Q: The target is elongation factor 1-beta from Candidatus Lokiarchaeota: MTENKPKKKKGPKTLLGVFEIIPDDMEGLDELMEKIIKPTVEKADGIVETYRVQDIAFGAKKIIARIILKERDGGTQPLEDALMGLEEVQRAECSMVSIIS

The starting antibody Fv, numbered sequentially along each chain (H: heavy, L: light, target residues unprefixed), is: VH: EVQLQESGPSLVKPSQTLSLTCSVTGDSVTSSSLSWIRKFPGNKLEYMGYIKSSGYIQYHPSLKSRISITRDTSKNQYYLQLNSVTTEDTATYYCARRSLKYWGQGTSVTVSS VL: DIVLTQSPATLSVTPGDSVSLSCRASQSVAEALHWYQQKSHESPRLLIKYASTLLSGIPSRFSGSGSGTDFTLSINSVETEDFGMYFCQQVFYQPRTFGGGTKLEIK

A model of the two together, with the target as the first chain:
């Protein structure tokens, strides 16, 4: 008996993206992460692994988030676009992408 | 302190273009997104759209074919245009900033012949 | 679009009463729900962000709770300056939508 099964396409690779997010309001950033950004990332089939808040100057702040997501058409751009669609986010861009699977 | 002031006509005829200005004073130390919201008779609020400091714009899907949000950064002014208005566009129009933390006073617009 | 249903539409109370205003979403909005107050002849004022976070300068008699589809704004011992309209807003889905409002009025 031969084992000739049709070979399934492999699933997408797993990406780790470093996202830099500039919020619209510098107060309540942990709540923004927990109540808006994490759910938005999860709705896009991603996971926020970790994040930190970076003080820039004169009270300005930036969120640096490490996000795990499956490889997809357009790479990280669809998630960048989803984050840019949030009123609470002034800018969102992925500064580094690694394939981790 | 951030202050917002809407201005424009209080009466517009059907089929015309409604044009409003939002003047902003008291700069933010962060980015300066600006949102337009309207309140219809009967207390129904509608988020019309916004423009970010980068120029990124998002409109309410039902308005997308006839709305325009623009700005003049040298004047720190933002503009709303709504084409082809009907009596159903009668509302009080507001501009708001920092995710609706700061609101203008509102300007009442009636669309009538 | 996410429909937010506020109830009751009108709530008549005497100063000193404690009240609760309901906002129900047609599907889960997680905790991405804000509350606004609008008094006669004034602009809306943001009271509560993310279901339960009171903004700076808002009296502590205001509080918010809930997640998912069911949210409550509570006012402990209503004061005369509290009469007006109250609106909820979901900020999780586009387009962002408001509830129809609850009018808090003096009995």
């Amino acid at each position: 008996m031969t084992e000739n099964k049709p070979k399934k396409k492999k699933g997408p690779k797993t990406l780790l993206g470093v996202f830099e997010i500039i919020p619209d309001d510098m107060e309540g950033l942990d709540e923004l992460m927990e109540k808006i950004i994490k759910p938005t990332v999860e709705k896009a089939d991603g996971i926020v692994e970790t994040y930190r808040v970076q003080d820039i100057a004169f009270g300005a702040k930036k969120i640096i988030a490490r996000i795990i997501l499956k490889e997809r058409d357009g790479g990280t751009q669809p998630l960048e676009d989803a984050l840019m669609g949030l009123e609470e986010v002034q800018r969102a861009e992925c500064s580094m992408v690694s394939i981790i699977s | 302190e951030v202050q917002l002031q809407e201005s424009g006509p209080s009466l517009v005829k059907p089929s015309q273009t409604l044009s409003l200005t939002c003047s902003v004073t008291g700069d933010s130390v962060t980015s300066s997104s600006l949102s337009w919201i309207r309140k219809f008779p009967g207390n129904k609020l509608e988020y019309m759209g916004y423009i970010k400091s980068s120029g990124y714009i998002q409109y309410h899907p039902s308005l997308k074919s006839r709305i325009s949000i623009t700005r003049d950064t040298s004047k720190n002014q933002y503009y709303l245009q709504l084409n082809s208005v009907t009596t159903e566009d009668t509302a009080t129009y507001y501009c708001a900033r920092r995710s609706l933390k700061y609101w203008g006073q509102g300007t009442s617009v009636t669309v009538s012949s | 679009d996410i429909v937010l249903t506020q109830s009751p539409a009108t709530l008549s109370v005497t100063p000193g009463d404690s009240v609760s205003l309901s906002c129900r979403a047609s599907q889960s909005v997680a905790e991405a729900l804000h509350w606004y107050q609008q008094k006669s002849h004034e602009s809306p004022r943001l009271l509560i962000k993310y279901a339960s976070t009171l903004l700076s300068g808002i009296p502590s008699r205001f509080s918010g709770s809930g997640s998912g589809t069911d949210f409550t704004l509570s006012i402990n011992s209503v004061e005369t300056e509290d009469f007006g309209m109250y609106f909820c807003q979901q900020v999780f889905y586009q387009p962002r939508t408001f509830g129809g409002g609850t009018k808090l009025e003096i009995k």

A: All structures and outcomes here are computed, and none is confirmed by experiment.

Q: Does H:S33T increase binding, decrease it or leave it unchanged?

A: The prediction is an increase. In CDR-H1, serine hydrogen-bonds to D24 and Q90; threonine keeps both partners, reaching D24 through its backbone. Its branched side chain may steady the loop. The mutation is kept.

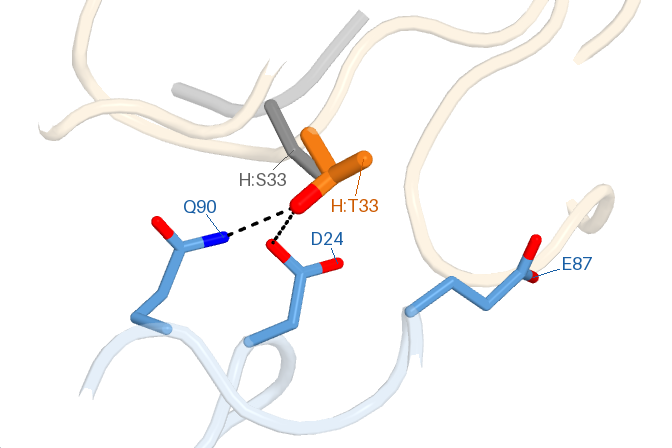
H:S33T near D24, E87 and Q90, with the old side chain gray, the new one orange and target residues blue. Dashes in these pictures mark polar contacts in a single prediction; only those that persist from model to model count as bonds in the text.

Q: How does H:S32H compare with the best design so far?

A: It probably outperforms it, and is carried forward. Serine hydrogen-bonds to D24, whereas histidine bonds to that residue's backbone and also rests against it. The ring's extra contact surface may explain the gain.

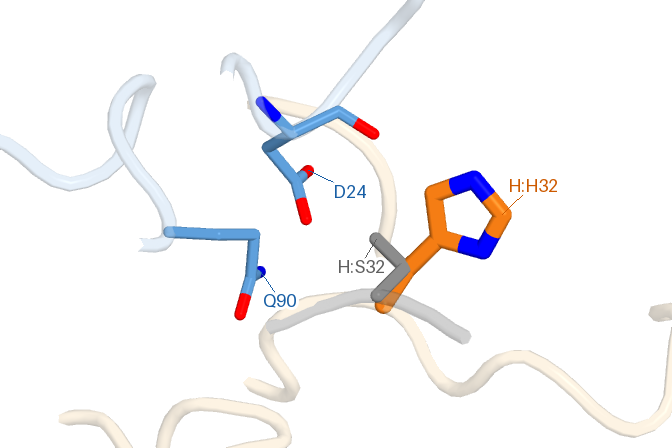
H:S32H near D24 and Q90.

Q: Is H:T33R an upgrade or a downgrade?

A: A large predicted downgrade. Arginine forms salt bridges with D24 and E87, but threonine's hydrogen bonds to D24 and Q90 go, and H:H32 no longer rests against D24. Despite its complementary charge, arginine seems too bulky here.

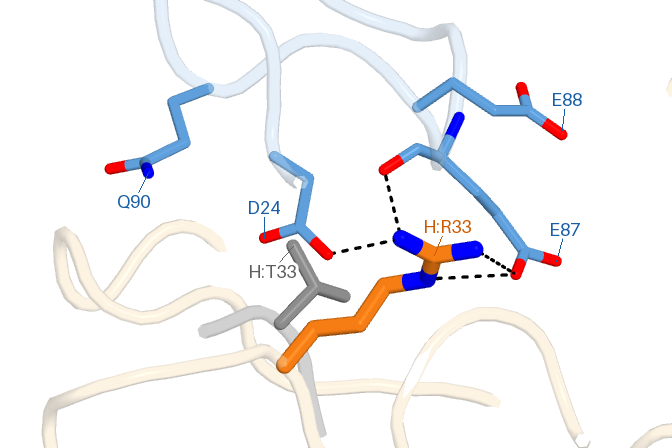
H:T33R near D24, E87, E88 and Q90.

Q: What would you expect from H:S53P, L:A30V and L:F92L together?

A: Stronger binding, probably, and all three stay. In CDR-H2, proline trades serine's hydrogen bonds to Q90 for close packing. In CDR-L1, valine reaches P39, where alanine has no steady contact. In CDR-L3, leucine preserves phenylalanine's contacts with P39 and K43, while neighboring L:V91 gains I36. A snugger nonpolar fit against this helix may help, though no single mutation can be credited.

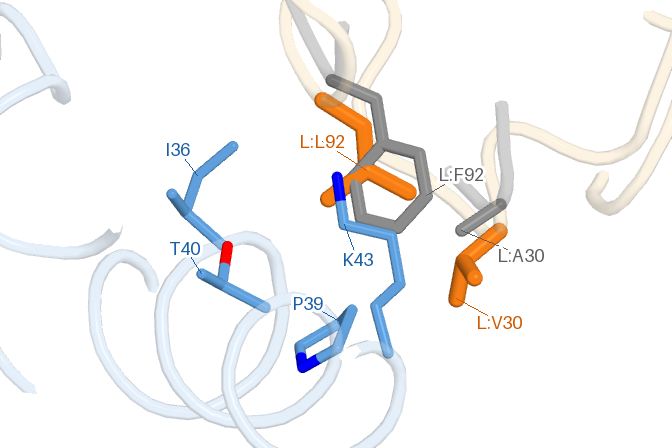
L:F92L and L:A30V near I36, P39, T40 and K43.

Q: What does H:S99A do to the strength of the complex?

A: Nothing notable is predicted. This CDR-H3 serine only grazes E87 and E88. Alanine lies against E88 and makes a backbone hydrogen bond to E87, without evident benefit, so serine stays.

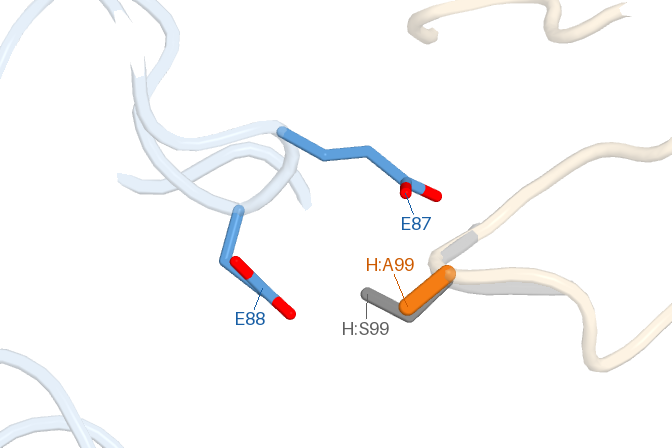
H:S99A near E87 and E88.

Q: How would you classify the effect of H:P53A on binding?

A: Unchanged, in the predictions. Alanine replaces proline's packing against Q90 with a backbone hydrogen bond. Proline stays, but appears unnecessary for the earlier gain.

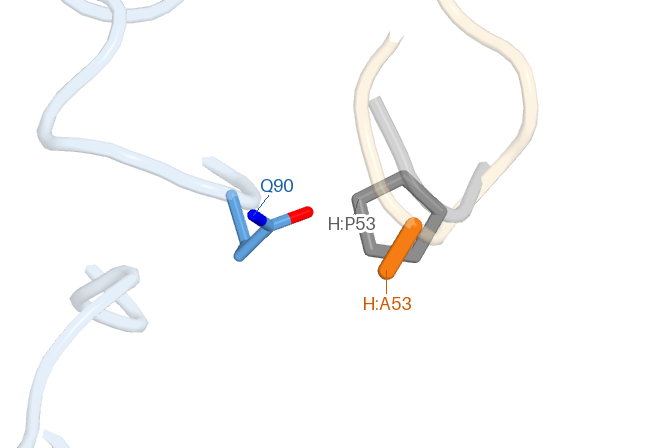
H:P53A near Q90.

Q: How does a variant with H:Y56N, H:Q58M and H:R98H measure up?

A: It probably falls far below the best design so far. In CDR-H2, tyrosine covers M84 and G85 but asparagine meets only M84, and methionine loses glutamine's faint touch on G85. In CDR-H3, histidine gives up arginine's salt bridge with D25 and lies against E87 and E88. The individual costs cannot be separated.

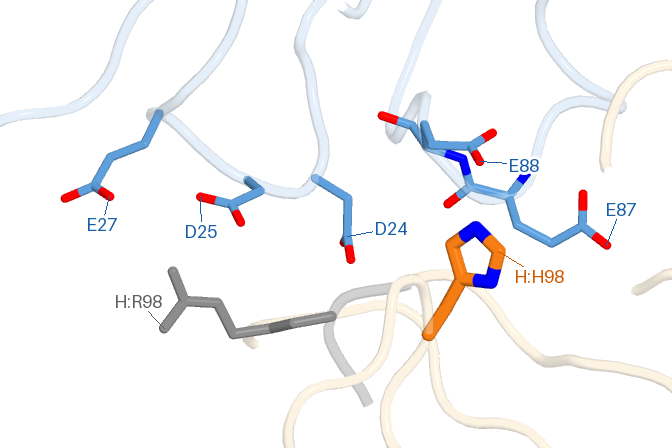
H:R98H near D24, D25, E27, E87 and E88.

Q: Is H:S99N a step up or down?

A: Neither; a sideways move is predicted. Asparagine settles against E88, which serine only brushes. As with alanine, closer contact brings no apparent reward, and serine remains.

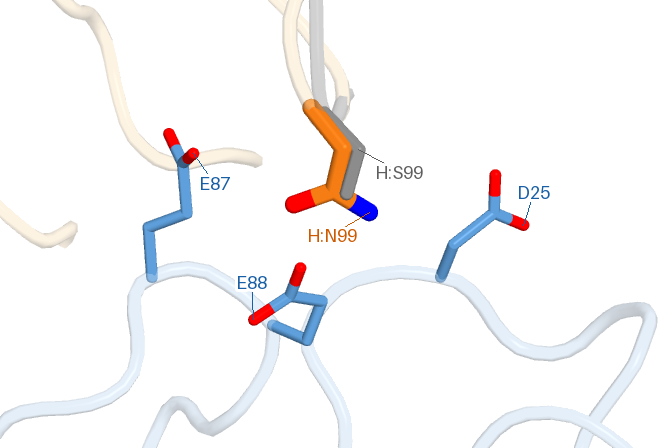
H:S99N near D25, E87 and E88.

Q: What should we expect from L:R96L?

A: Much weaker binding, likely. This CDR-L3 arginine forms salt bridges with E87 and E88. Leucine still touches E87 but cannot pair with either charge, and L:V91 loses I36. The acidic loop appears to need a positive partner here.

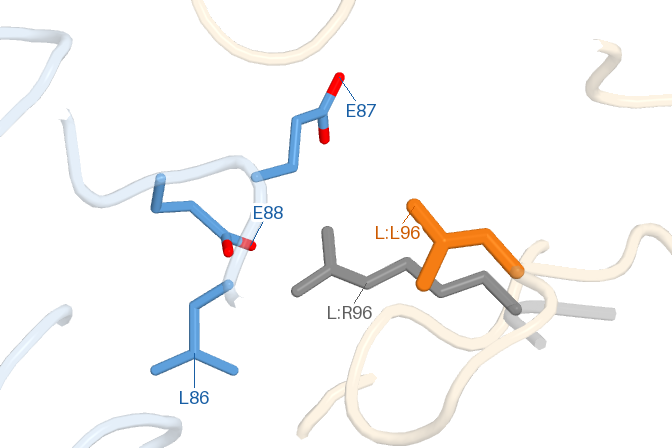
L:R96L near L86, E87 and E88.

Q: What do H:L100V, L:K49E and L:L92I together do to the complex?

A: They are predicted to weaken it. H:L100 in CDR-H3 and framework L:K49 lose their marginal contacts with the target's E87 and E31, respectively. Isoleucine keeps P39 and the backbone bond to K43, but trades packing against K43 for I36. That shift could hurt, as could a new negative charge near the target's E31; neither is isolated.

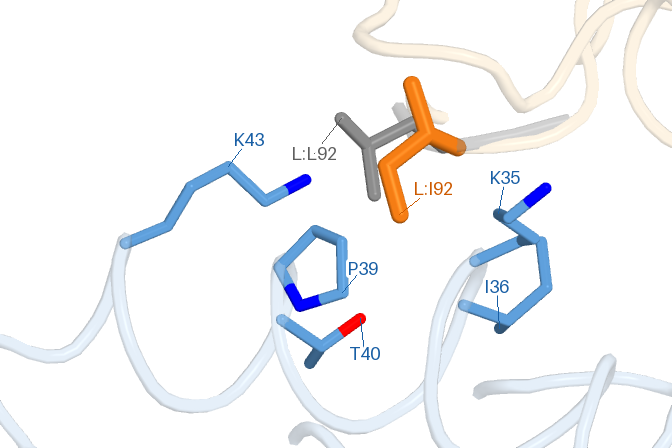
L:L92I near K35, I36, P39, T40 and K43.

Q: Does H:Y56S raise binding, lower it or leave it alone?

A: It lowers predicted binding. Serine makes no steady contact where tyrosine covers M84 and G85, and H:K52 slips away from Q90. New salt bridges from H:K101 to D25 and E27 do not compensate. Glycine leaves a flat surface that probably suits an aromatic ring.

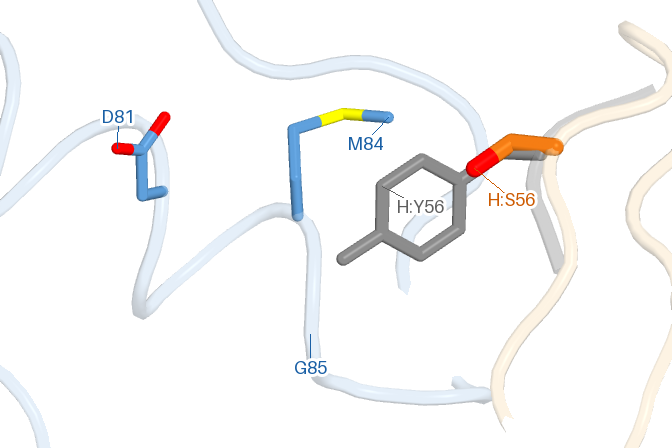
H:Y56S near D81, M84 and G85.

Q: How does H:Y50E fare against the best design so far?

A: It probably underperforms by a wide margin. This CDR-H2 tyrosine hydrogen-bonds to the G85 backbone and leans on E87. Glutamate only skims that stretch, and framework H:Y47 loses its hydrogen bond to E87. Lost packing and repulsion from E87 are both plausible causes.

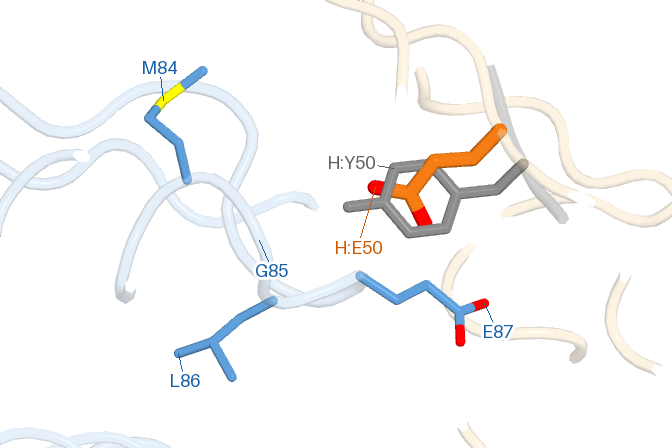
H:Y50E near M84, G85, L86 and E87.

Q: Would H:S31K be an upgrade or a downgrade?

A: Neither, by prediction, so serine stays. Both residues hydrogen-bond to Q90 through their own backbone, which may explain why this CDR-H1 side chain matters little.

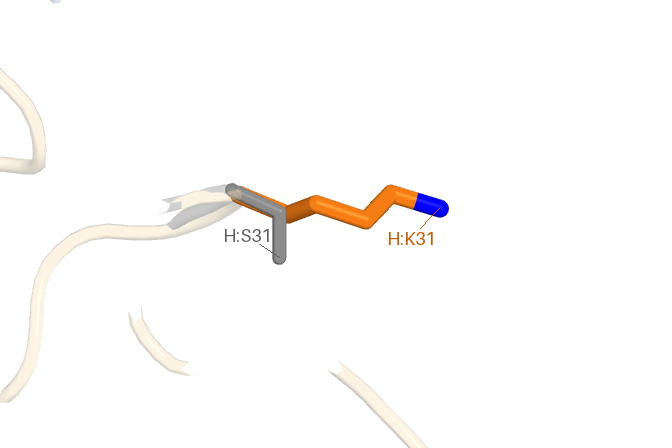
H:S31K, with no target residue close enough to be drawn.

Q: What do you expect with H:R98K?

A: Roughly unchanged binding is expected. Lysine touches D25 without arginine's salt bridge, suggesting that the bridge contributes little. Arginine is retained.

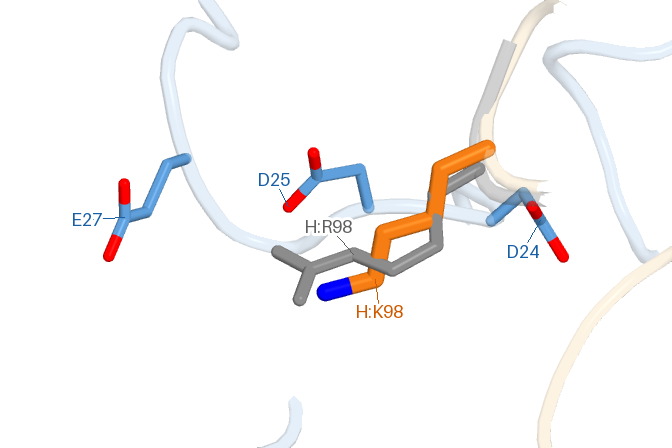
H:R98K near D24, D25 and E27.

Q: How do H:S35R, H:Y56L and H:Q58H together affect the strength of the complex?

A: They weaken it greatly in the predictions. In CDR-H1, arginine bridges to D24 and E87, where serine only grazes E87. However, leucine loses most of tyrosine's contact, histidine loses glutamine's light touch on G85, and hydrogen bonds from H:T33 to D24 and H:Y50 to G85 disappear. Crowding by arginine and loss of the ring may both contribute.

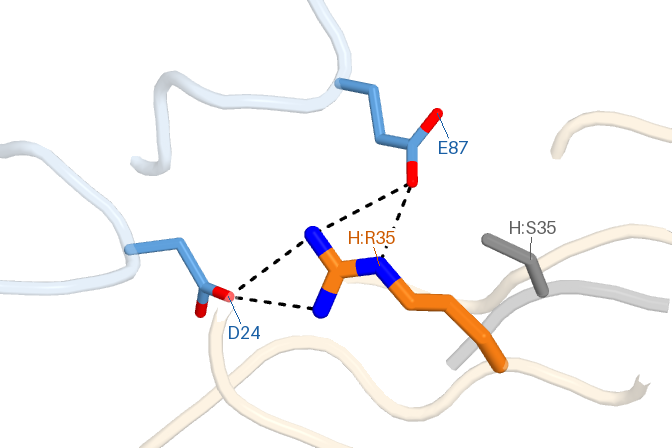
H:S35R near D24 and E87.

Q: Is binding increased, decreased or unchanged with H:R98L?

A: It is predicted to be unchanged, and arginine stays. Leucine lies against D24 and D25 with no salt bridge, so positive charge appears optional here.

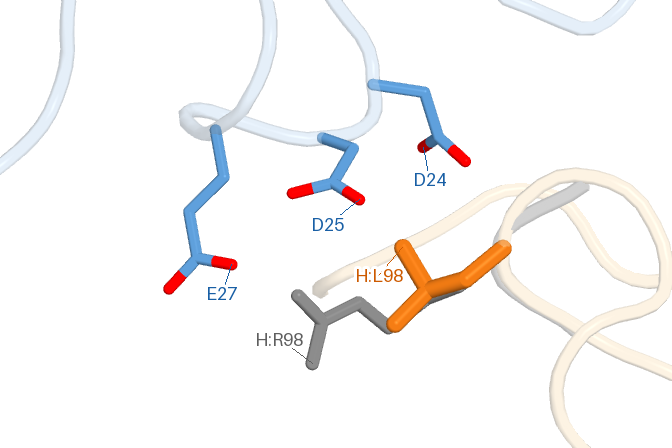
H:R98L near D24, D25 and E27.

Q: How does L:E31L compare with the best design so far?

A: It probably underperforms. In CDR-L1, glutamate both touches K35 and forms a salt bridge with it. Leucine keeps only the touch, which points to the charge pairing as the useful part.

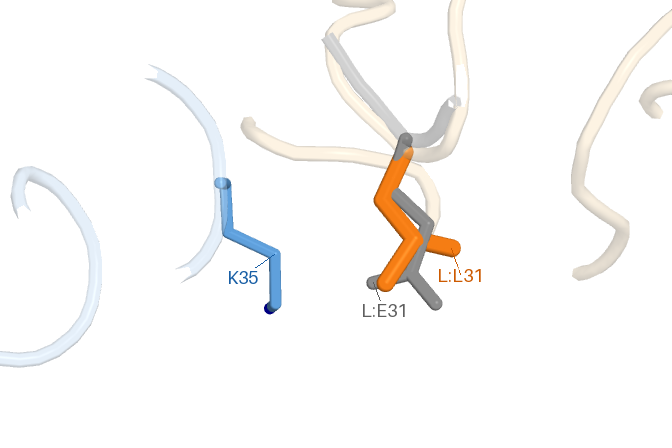
L:E31L near K35.

Q: Which design comes out best overall?

A: The one carrying H:S32H, H:S33T, H:S53P, L:A30V and L:F92L, which is predicted to bind far better than the start: VH: EVQLQESGPSLVKPSQTLSLTCSVTGDSVTSHTLSWIRKFPGNKLEYMGYIKPSGYIQYHPSLKSRISITRDTSKNQYYLQLNSVTTEDTATYYCARRSLKYWGQGTSVTVSS VL: DIVLTQSPATLSVTPGDSVSLSCRASQSVVEALHWYQQKSHESPRLLIKYASTLLSGIPSRFSGSGSGTDFTLSINSVETEDFGMYFCQQVLYQPRTFGGGTKLEIK

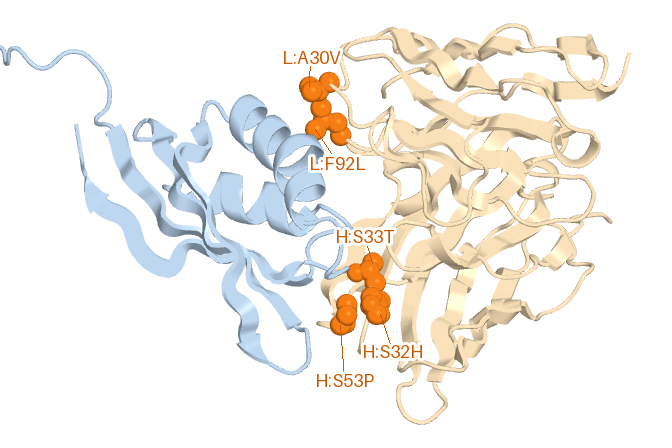
The final complex, with the target pale blue, the binder pale orange and side chains that differ from the start as orange spheres.

Q: What does this target want from a binder?

A: Around M84 to E88, the predictions favor tyrosines at H:50 and H:56 and arginine at L:96, with H:Y47 bonding to E87 and H:K52 to the target's backbone. Beside D24, they favor histidine at H:32 and a compact threonine at H:33. Along the helix, they favor glutamate at L:31 opposite K35, while L:Y50, L:V30, L:V91 and L:L92 supply packing whose individual value is untested.

H:31, H:53, H:98 and H:99 tolerate the single mutations tried. The predictions argue against removing the charges at L:31 and L:96, shrinking H:Y56, placing an acid at H:50, or forcing arginine into H:33. Even on this acidic surface, extra salt bridges do not guarantee a better design.